# Side-chain replacements in a minibinder against Nosema frataxin

The binder covers a stretch of β-sheet and adjoining loops on mitochondrial frataxin from Nosema. Tryptophan, proline and leucine offer a nonpolar surface there, bordered by a glutamate and by arginines.

Target sequence: MPPLTKPNFSRMIDKAISLISDKFDPFHGDFSEDSGTLSINLKGIGEYLFNKQPSTLQLWGSSPLTGPCRFDLVEDKWIHSRKKIDLEKYINEEINKINSI

Starting binder, 83 residues: SEEELIEKVKRIALKVLSGYSGVEVQVSLDDDDPYYIEVMMVLRFRKGDKTFVVFKSFKVPKDKELDPKEAEDFIKYEVELAQ

Backbone model:
Amino acid sequence: MPPLTKPNFSRMIDKAISLISDKFDPFHGDFSEDSGTLSINLKGIGEYLFNKQPSTLQLWGSSPLTGPCRFDLVEDKWIHSRKKIDLEKYINEEINKINSI
Amino acid sequence: SEEELIEKVKRIALKVLSGYSGVEVQVSLDDDDPYYIEVMMVLRFRKGDKTFVVFKSFKVPKDKELDPKEAEDFIKYEVELAQ
């Protein structure tokens, strides 16, 4: 397994952004990326924000429904710091909440 | 209570950001550490045509109450640093 490094962090961030973008694409939200922050504005729901934190090797998130969270990079996976689920499962849970409105 | 801490931090952040427009404050807590509560914040605000977003946290010892002045100073510093 490759060691965790700053170049690996950048690659894993790119994968996270791709995953998040793909998951939210069916909602046709206003997507923008600026200064290390990905913003997805969903009409009637609110704004999702994701921000890379290279100094701590973390990805931070903010849900208009469930508030701020963060993900640690563990063995090539983004793991929610409290829930211990991966990023994909977190996004799926958020989408389930959106679809239940 | 956790709800009281969240609301207190939100009020302090709103006070710091009172001179800005488009202000949105979100706060959550992480209490997994046995000695500290970590206060996680996401602050969105505008100054002129520019939008800023701050993602930062600070720790409060579980055996102490939040120091409002320390929290305010931390938030001020991070808001200034973001600009």
């Amino acid at each position: 397994m490759p060691p965790l490094t700053k170049p690996n962090f950048s690659r894993m961030i790119d994968k996270a952004i791709s995953l998040i973008s793909d998951k939210f694409d069916p909602f046709h939200g206003d997507f923008s990326e600026d200064s290390g922050t990905l913003s997805i504005n969903l009409k009637g729901i609110g704004e999702y924000l994701f921000n890379k934190q290279p100094s701590t090797l973390q990805l931070w998130g903010s849900s208009p429904l469930t508030g701020p969270c963060r993900f640690d990079l563990v063995e090539d996976k983004w793991i929610h710091s409290r829930k211990k689920i991966d990023l994909e499962k977190y996004i799926n849970e958020e989408i389930n909440k959106i679809n239940s409105i | 209570s956790e709800e009281e801490l969240i609301e207190k931090v939100k009020r302090i952040a709103l006070k710091v950001l009172s001179g800005y427009s488009g202000v949105e404050v979100q706060v959550s807590l992480d209490d997994d550490d046995p000695y500290y509560i970590e206060v996680m914040m996401v602050l969105r605000f505008r100054k002129g045509d520019k939008t800023f977003v701050v993602f930062k946290s600070f720790k409060v010892p579980k055996d102490k109450e939040l120091d409002p002045k320390e929290a305010e100073d931390f938030i001020k510093y991070e808001v200034e640093l973001a600009q």

Every structure and outcome here is a prediction, with no laboratory measurement behind it. Each step modifies the parent, the best design so far, and is compared with it. Residues belong to the binder unless marked as the target's.

## Asp31Ser and Arg44Tyr

Loop residue Asp31 forms a salt bridge with target Arg82, and Arg44, on strand 2, with target Glu47. What happens when they become serine and tyrosine?

The pair is predicted to be strongly deleterious. No reliable binding arrangement emerges, possibly because charge pairing is lost, though neither replacement can be blamed alone.

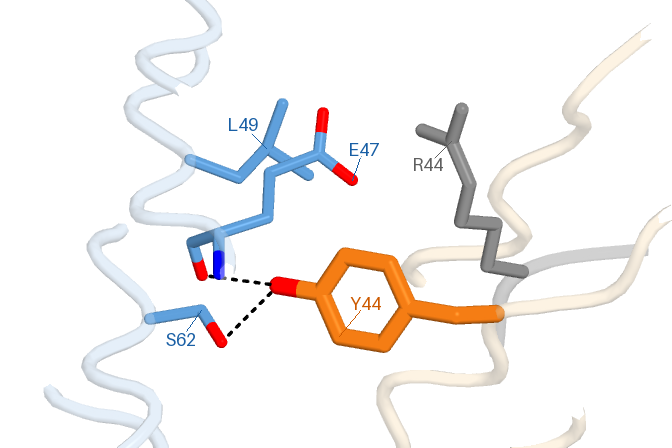
Arg44Tyr near target Glu47, Leu49 and Ser62, with the old side chain gray, the new one orange and target residues blue. In every panel, a dashed line is a polar contact in that particular model; the text goes by what most predictions agree on, which may be fewer bonds.

## Lys56Met

Lys56, on strand 3, only grazes target Trp60. How does methionine fare?

It is inferior by the score, and the binder's placement becomes uncertain. So marginal a contact does not explain the loss.

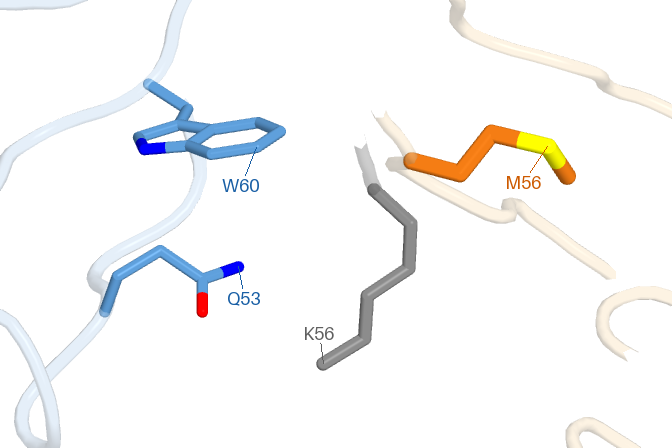
Lys56Met beside target Gln53 and Trp60.

## Gln26Glu

Gln26, on strand 1, rests against target Pro68. Does turning its amide into a carboxylate matter?

The prediction is strongly deleterious, with no dependable pose. Glutamate has nearly the same shape, so the likely cost is partly burying a charge.

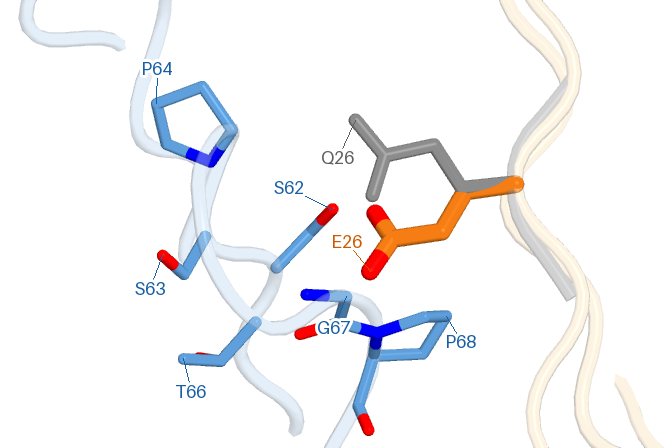
Gln26Glu, laid onto the parent's pose, near target Ser62, Gly67 and Pro68.

## Phe55Leu

Phe55, on strand 3, lies against target Leu49, Asn51 and Trp60. What does leucine do here?

By the score it is far inferior. The complex is no longer modelled with confidence, perhaps because leucine cannot cover the same surface as a flat ring.

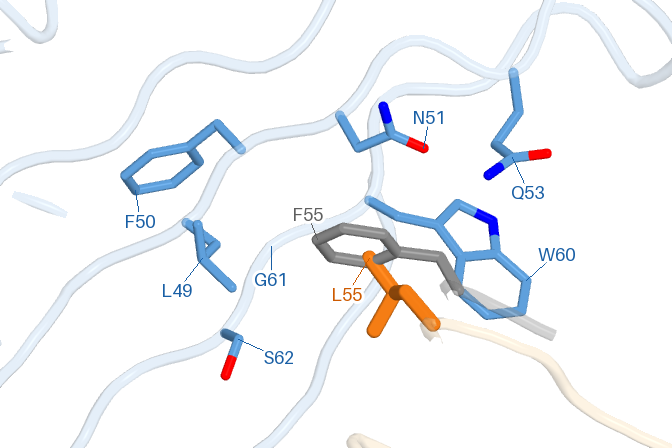
Phe55Leu among target Leu49, Asn51 and Trp60.

## Lys56Ala

What follows from trimming Lys56, with its faint contact to target Trp60, to alanine?

This replacement is predicted to be deleterious and leaves the docking unsettled. Since methionine also loses ground, lysine may serve the binder's own fold or charge balance, which the contacts cannot show.

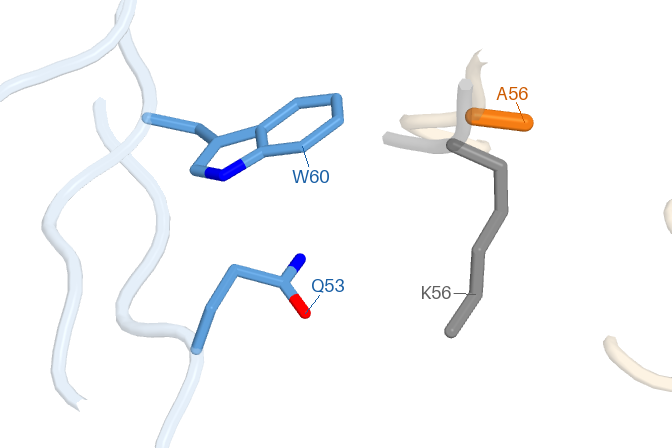
Lys56Ala beside target Gln53 and Trp60.

## Phe55Tyr

Tyrosine adds a hydroxyl to the ring that meets target Leu49, Asn51 and Trp60. How does it compare?

It proves far inferior by the score, without a trustworthy pose. The hydroxyl may be crowded or lack a partner; taken with leucine, this suggests that both shape and nonpolar character matter.

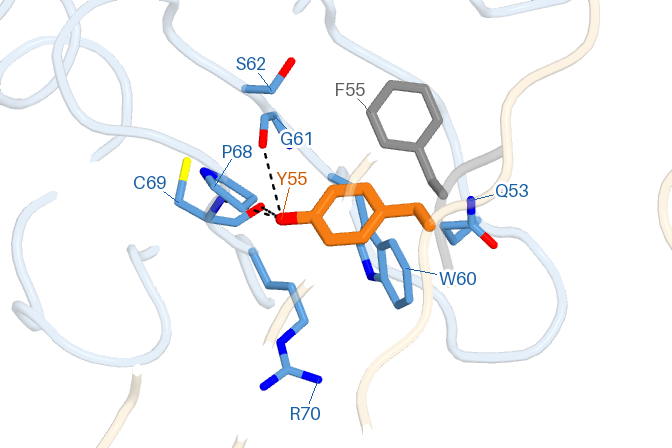
Phe55Tyr near target Trp60, Gly61 and Ser62.

## Arg44Leu

Arg44 pairs its charge with target Glu47. What is the effect of leucine?

The replacement is predicted to be beneficial, and this variant becomes the parent. Leu44 lies against target Glu47. An exposed salt bridge often contributes little, and a shorter, less flexible side chain may be cheaper to hold in place.

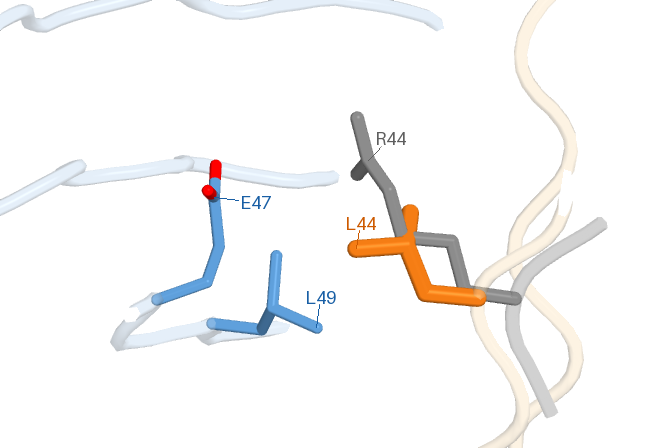
Arg44Leu beside target Glu47 and Leu49.

## Met40Arg

Met40, on strand 2, nestles among target Trp60, Pro68, Cys69 and Arg70. How is arginine received?

Arginine is predicted to be strongly deleterious, and the binder finds no convincing placement. It probably forces a positive charge into a largely nonpolar site beside target Arg70.

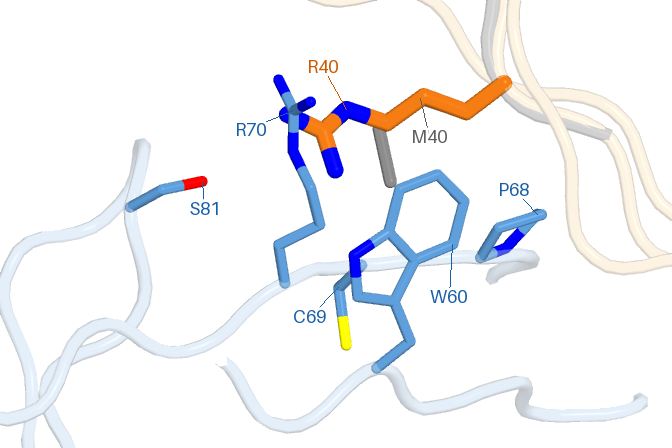
Met40Arg, laid onto the parent's pose, near target Trp60, Pro68 and Arg70.

## Asp30Ser and Asp31Trp

Asp30, on strand 1, forms a salt bridge with target Arg70 and leans on target Arg82, the partner of Asp31. What do serine and tryptophan bring?

Together they are inferior by the score. Ser30 merely brushes target Arg82, and Trp31 makes no lasting contact. Removing acids from this basic patch is the likely cost, though their shares cannot be separated.

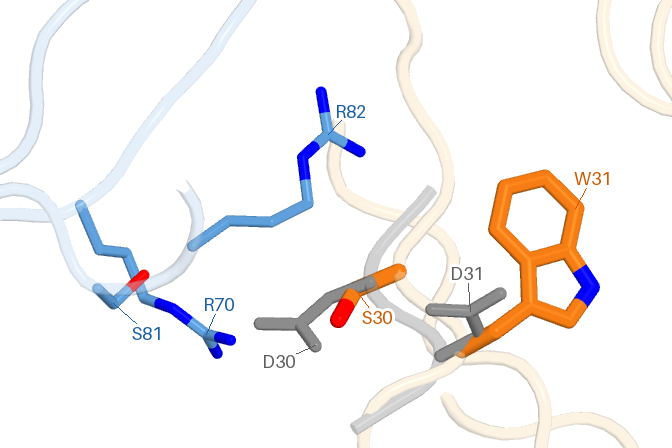
Asp30Ser and Asp31Trp near target Arg70, Ser81 and Arg82.

## Glu24Trp

Glu24, on strand 1, scarcely reaches target Glu47. What if it becomes tryptophan?

The predicted effect is deleterious. Trp24 meets target Leu49 and Phe55 gains target Gly61, but Leu44 loses target Glu47. The bulky ring may disturb neighboring packing.

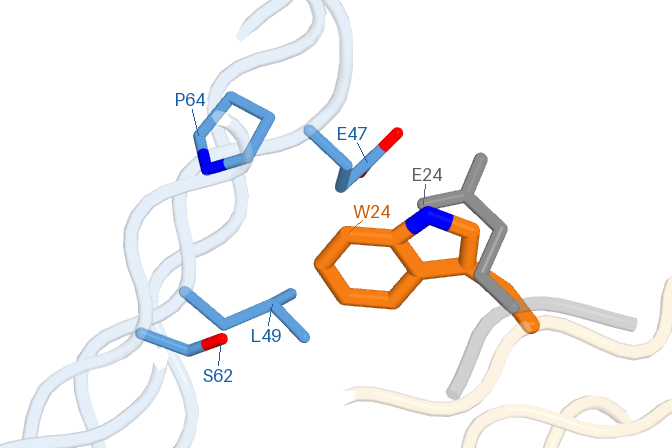
Glu24Trp near target Glu47 and Leu49.

## Met40Leu

How does leucine serve in place of Met40, against target Trp60, Pro68, Cys69 and Arg70?

Leucine is superior by the score and joins Leu44 in the parent. It keeps the same partners, while Phe55 gains target Thr37. A branched, less flexible side chain plausibly fills this site at a lower entropic cost.

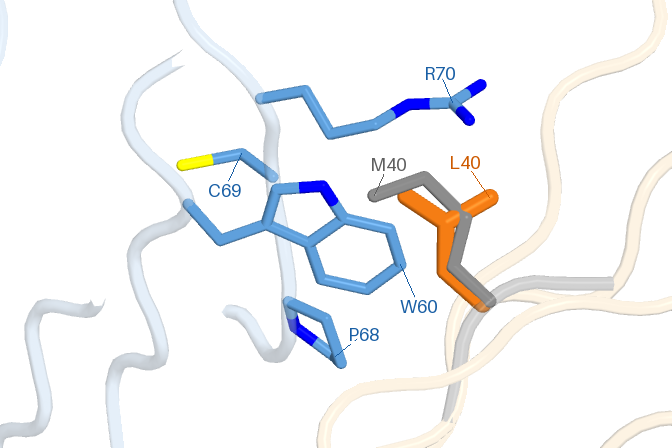
Met40Leu among target Trp60, Pro68, Cys69 and Arg70.

## Ser28Met and Leu40Glu

Ser28, on strand 1, touches target Pro68 and hydrogen-bonds to its backbone, while Leu40 occupies the site by target Trp60. What comes of methionine and glutamate?

The combination is predicted to be strongly deleterious, with no well-defined complex. A lost hydrogen bond, a buried charge or both could be responsible.

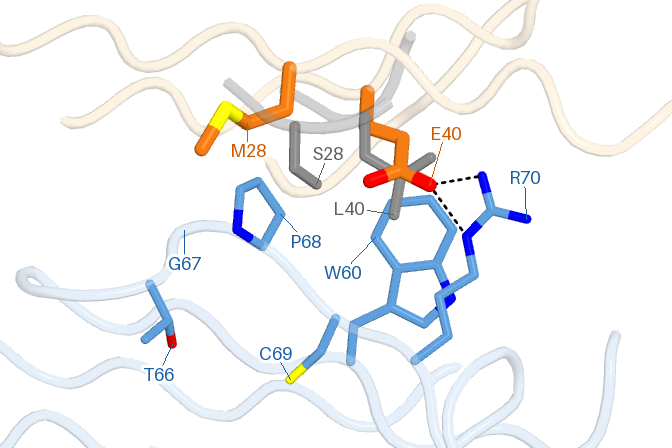
Ser28Met and Leu40Glu near target Trp60, Pro68 and Arg70.

## Thr51Arg

Thr51, on strand 3, has no consistent contact with the target. Does arginine change anything?

It is predicted to be neutral, so the parent stays. Salt bridges appear from Arg51 to target Glu47 and from Asp32 to target Lys84. Asp30 also hydrogen-bonds to target Ser81, and Leu44 meets target Leu49. The new polar contacts may only repay the cost of shedding water.

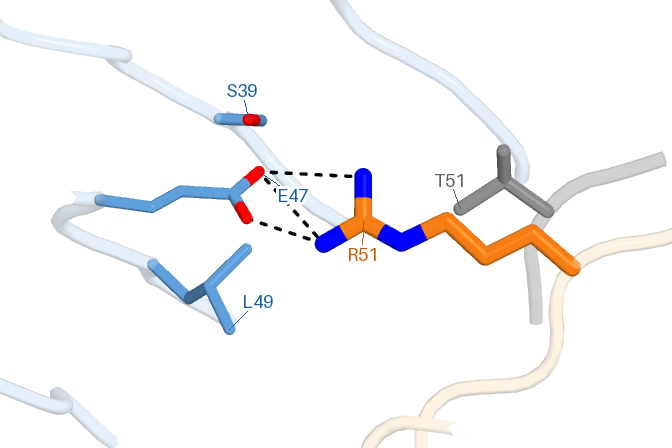
Thr51Arg near target Ser39, Glu47 and Leu49.

## Asp32Thr and Val42Ala

Loop residue Asp32 skims target Ser81 and Arg82; Val42, on strand 2, contacts target Ser62 and Pro68. How do threonine and alanine compare?

The pair is superior by the score, and both enter the parent. Thr32 rests on target Arg82, and Ala42 retains target Pro68. Gln26 leaves that proline for target Gly67 and a hydrogen bond to target Ser62. Asp30 hydrogen-bonds to target Ser81, while Phe55 loses target Thr37 and Leu49. The sheet may settle differently, but neither replacement earns the credit alone.

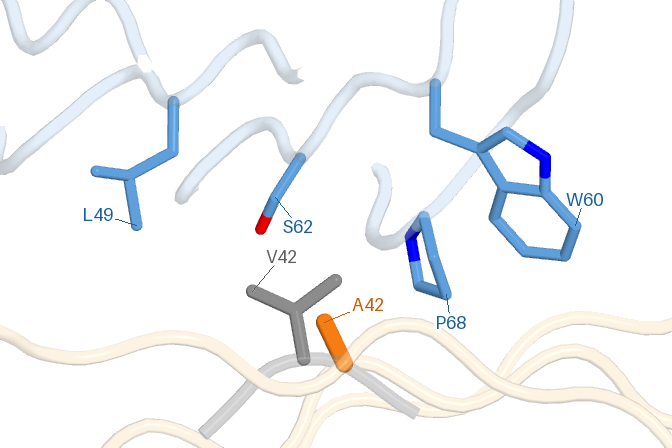
Val42Ala near target Ser62 and Pro68.

## Ala42Val and Thr51Arg

Ala42 touches target Pro68, and in this parent Thr51 hydrogen-bonds to target Glu47. What results from valine and arginine?

The prediction is neutral, and neither is kept. Val42 regains target Ser62, Arg51 pairs with target Glu47, and Phe55 recovers target Leu49. Gln26 returns to target Pro68, giving up its hydrogen bond, and Asp30 loses target Arg82. These exchanges may cancel, which suggests that alanine is not essential.

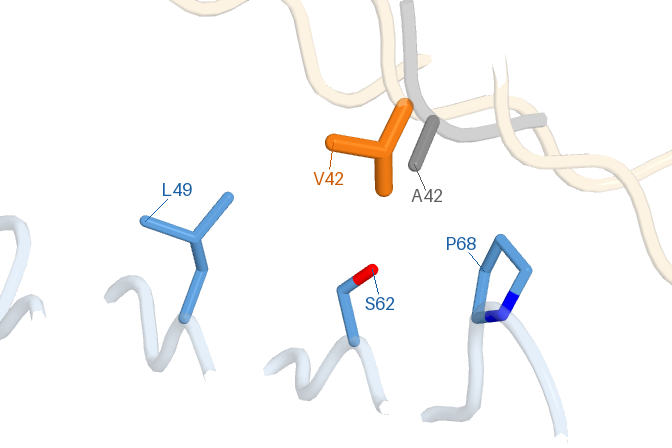
Ala42Val near target Leu49, Ser62 and Pro68.

## Val53Ile

Val53, on strand 3, sits against target Leu49. What does isoleucine's extra carbon do?

It is predicted to be deleterious. Ile53 adds target Thr37 and Leu44 meets target Glu47, but Glu24 also approaches that like charge. Gln26 trades target Ser62 and Gly67 for target Pro64, and Glu2 loses a salt bridge to target Arg82. The added bulk may shift the binder unfavorably.

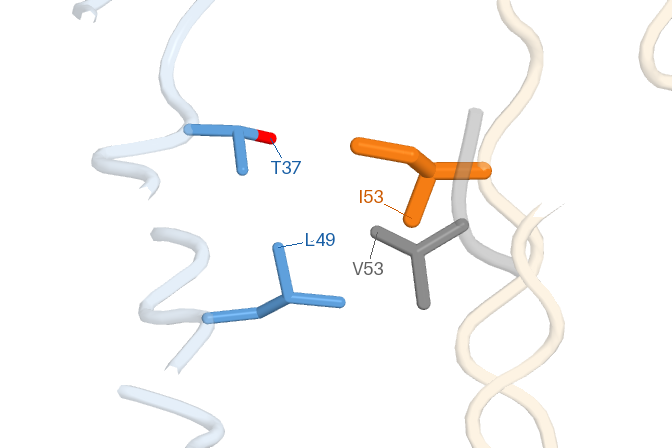
Val53Ile beside target Thr37 and Leu49.

## Ser28Leu

Ser28 hydrogen-bonds to the backbone of target Pro68. How does leucine fare there?

By the score it is far inferior, and the binding geometry becomes uncertain. Like methionine earlier, leucine is larger and lacks the hydroxyl, so this close approach probably needs a small hydrogen-bond donor.

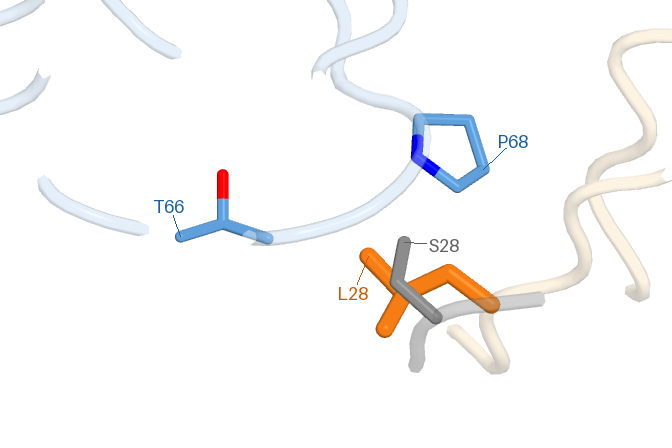
Ser28Leu beside target Thr66 and Pro68.

## The design with Asp32Thr, Met40Leu, Val42Ala and Arg44Leu

The best design of the series carries these replacements. It is far superior to the start by the score, and its interface is predicted with confidence.

Final sequence: SEEELIEKVKRIALKVLSGYSGVEVQVSLDDTDPYYIEVLMALLFRKGDKTFVVFKSFKVPKDKELDPKEAEDFIKYEVELAQ

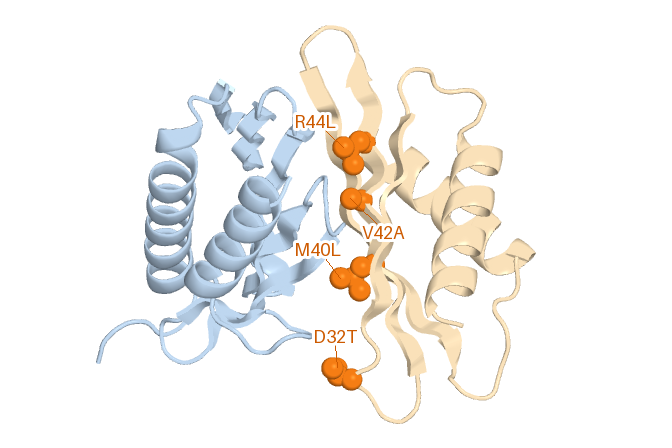
The final complex, with the target pale blue, the binder pale orange and side chains that differ from the start as orange spheres.

## What this target wants from a binder

The predictions favor a nonpolar center on target Trp60 and Pro68, with leucine at binder position 40, phenylalanine at 55 and a small residue such as alanine or valine at 42. Alongside it, they favor Ser28 for its hydrogen bond to the target backbone and an uncharged Gln26.

Around target Arg70 and Arg82, the best model places the acids Glu2, Asp30, Asp31 and Glu38, together with Thr32 and a backbone hydrogen bond from Leu29. Of these, Glu2, Leu29 and Glu38 are untested. Near target Leu49, the predictions prefer Leu44 and Val53, and a salt bridge from position 51 to target Glu47 brings no evident gain.

They disfavor charge at position 40, glutamate at 26, leucine or tyrosine at 55, added bulk at 24, 28 or 53, removing Asp30 and Asp31 together, and exchanging Lys56 for methionine or alanine. Additional contacts alone do not ensure stronger predicted binding.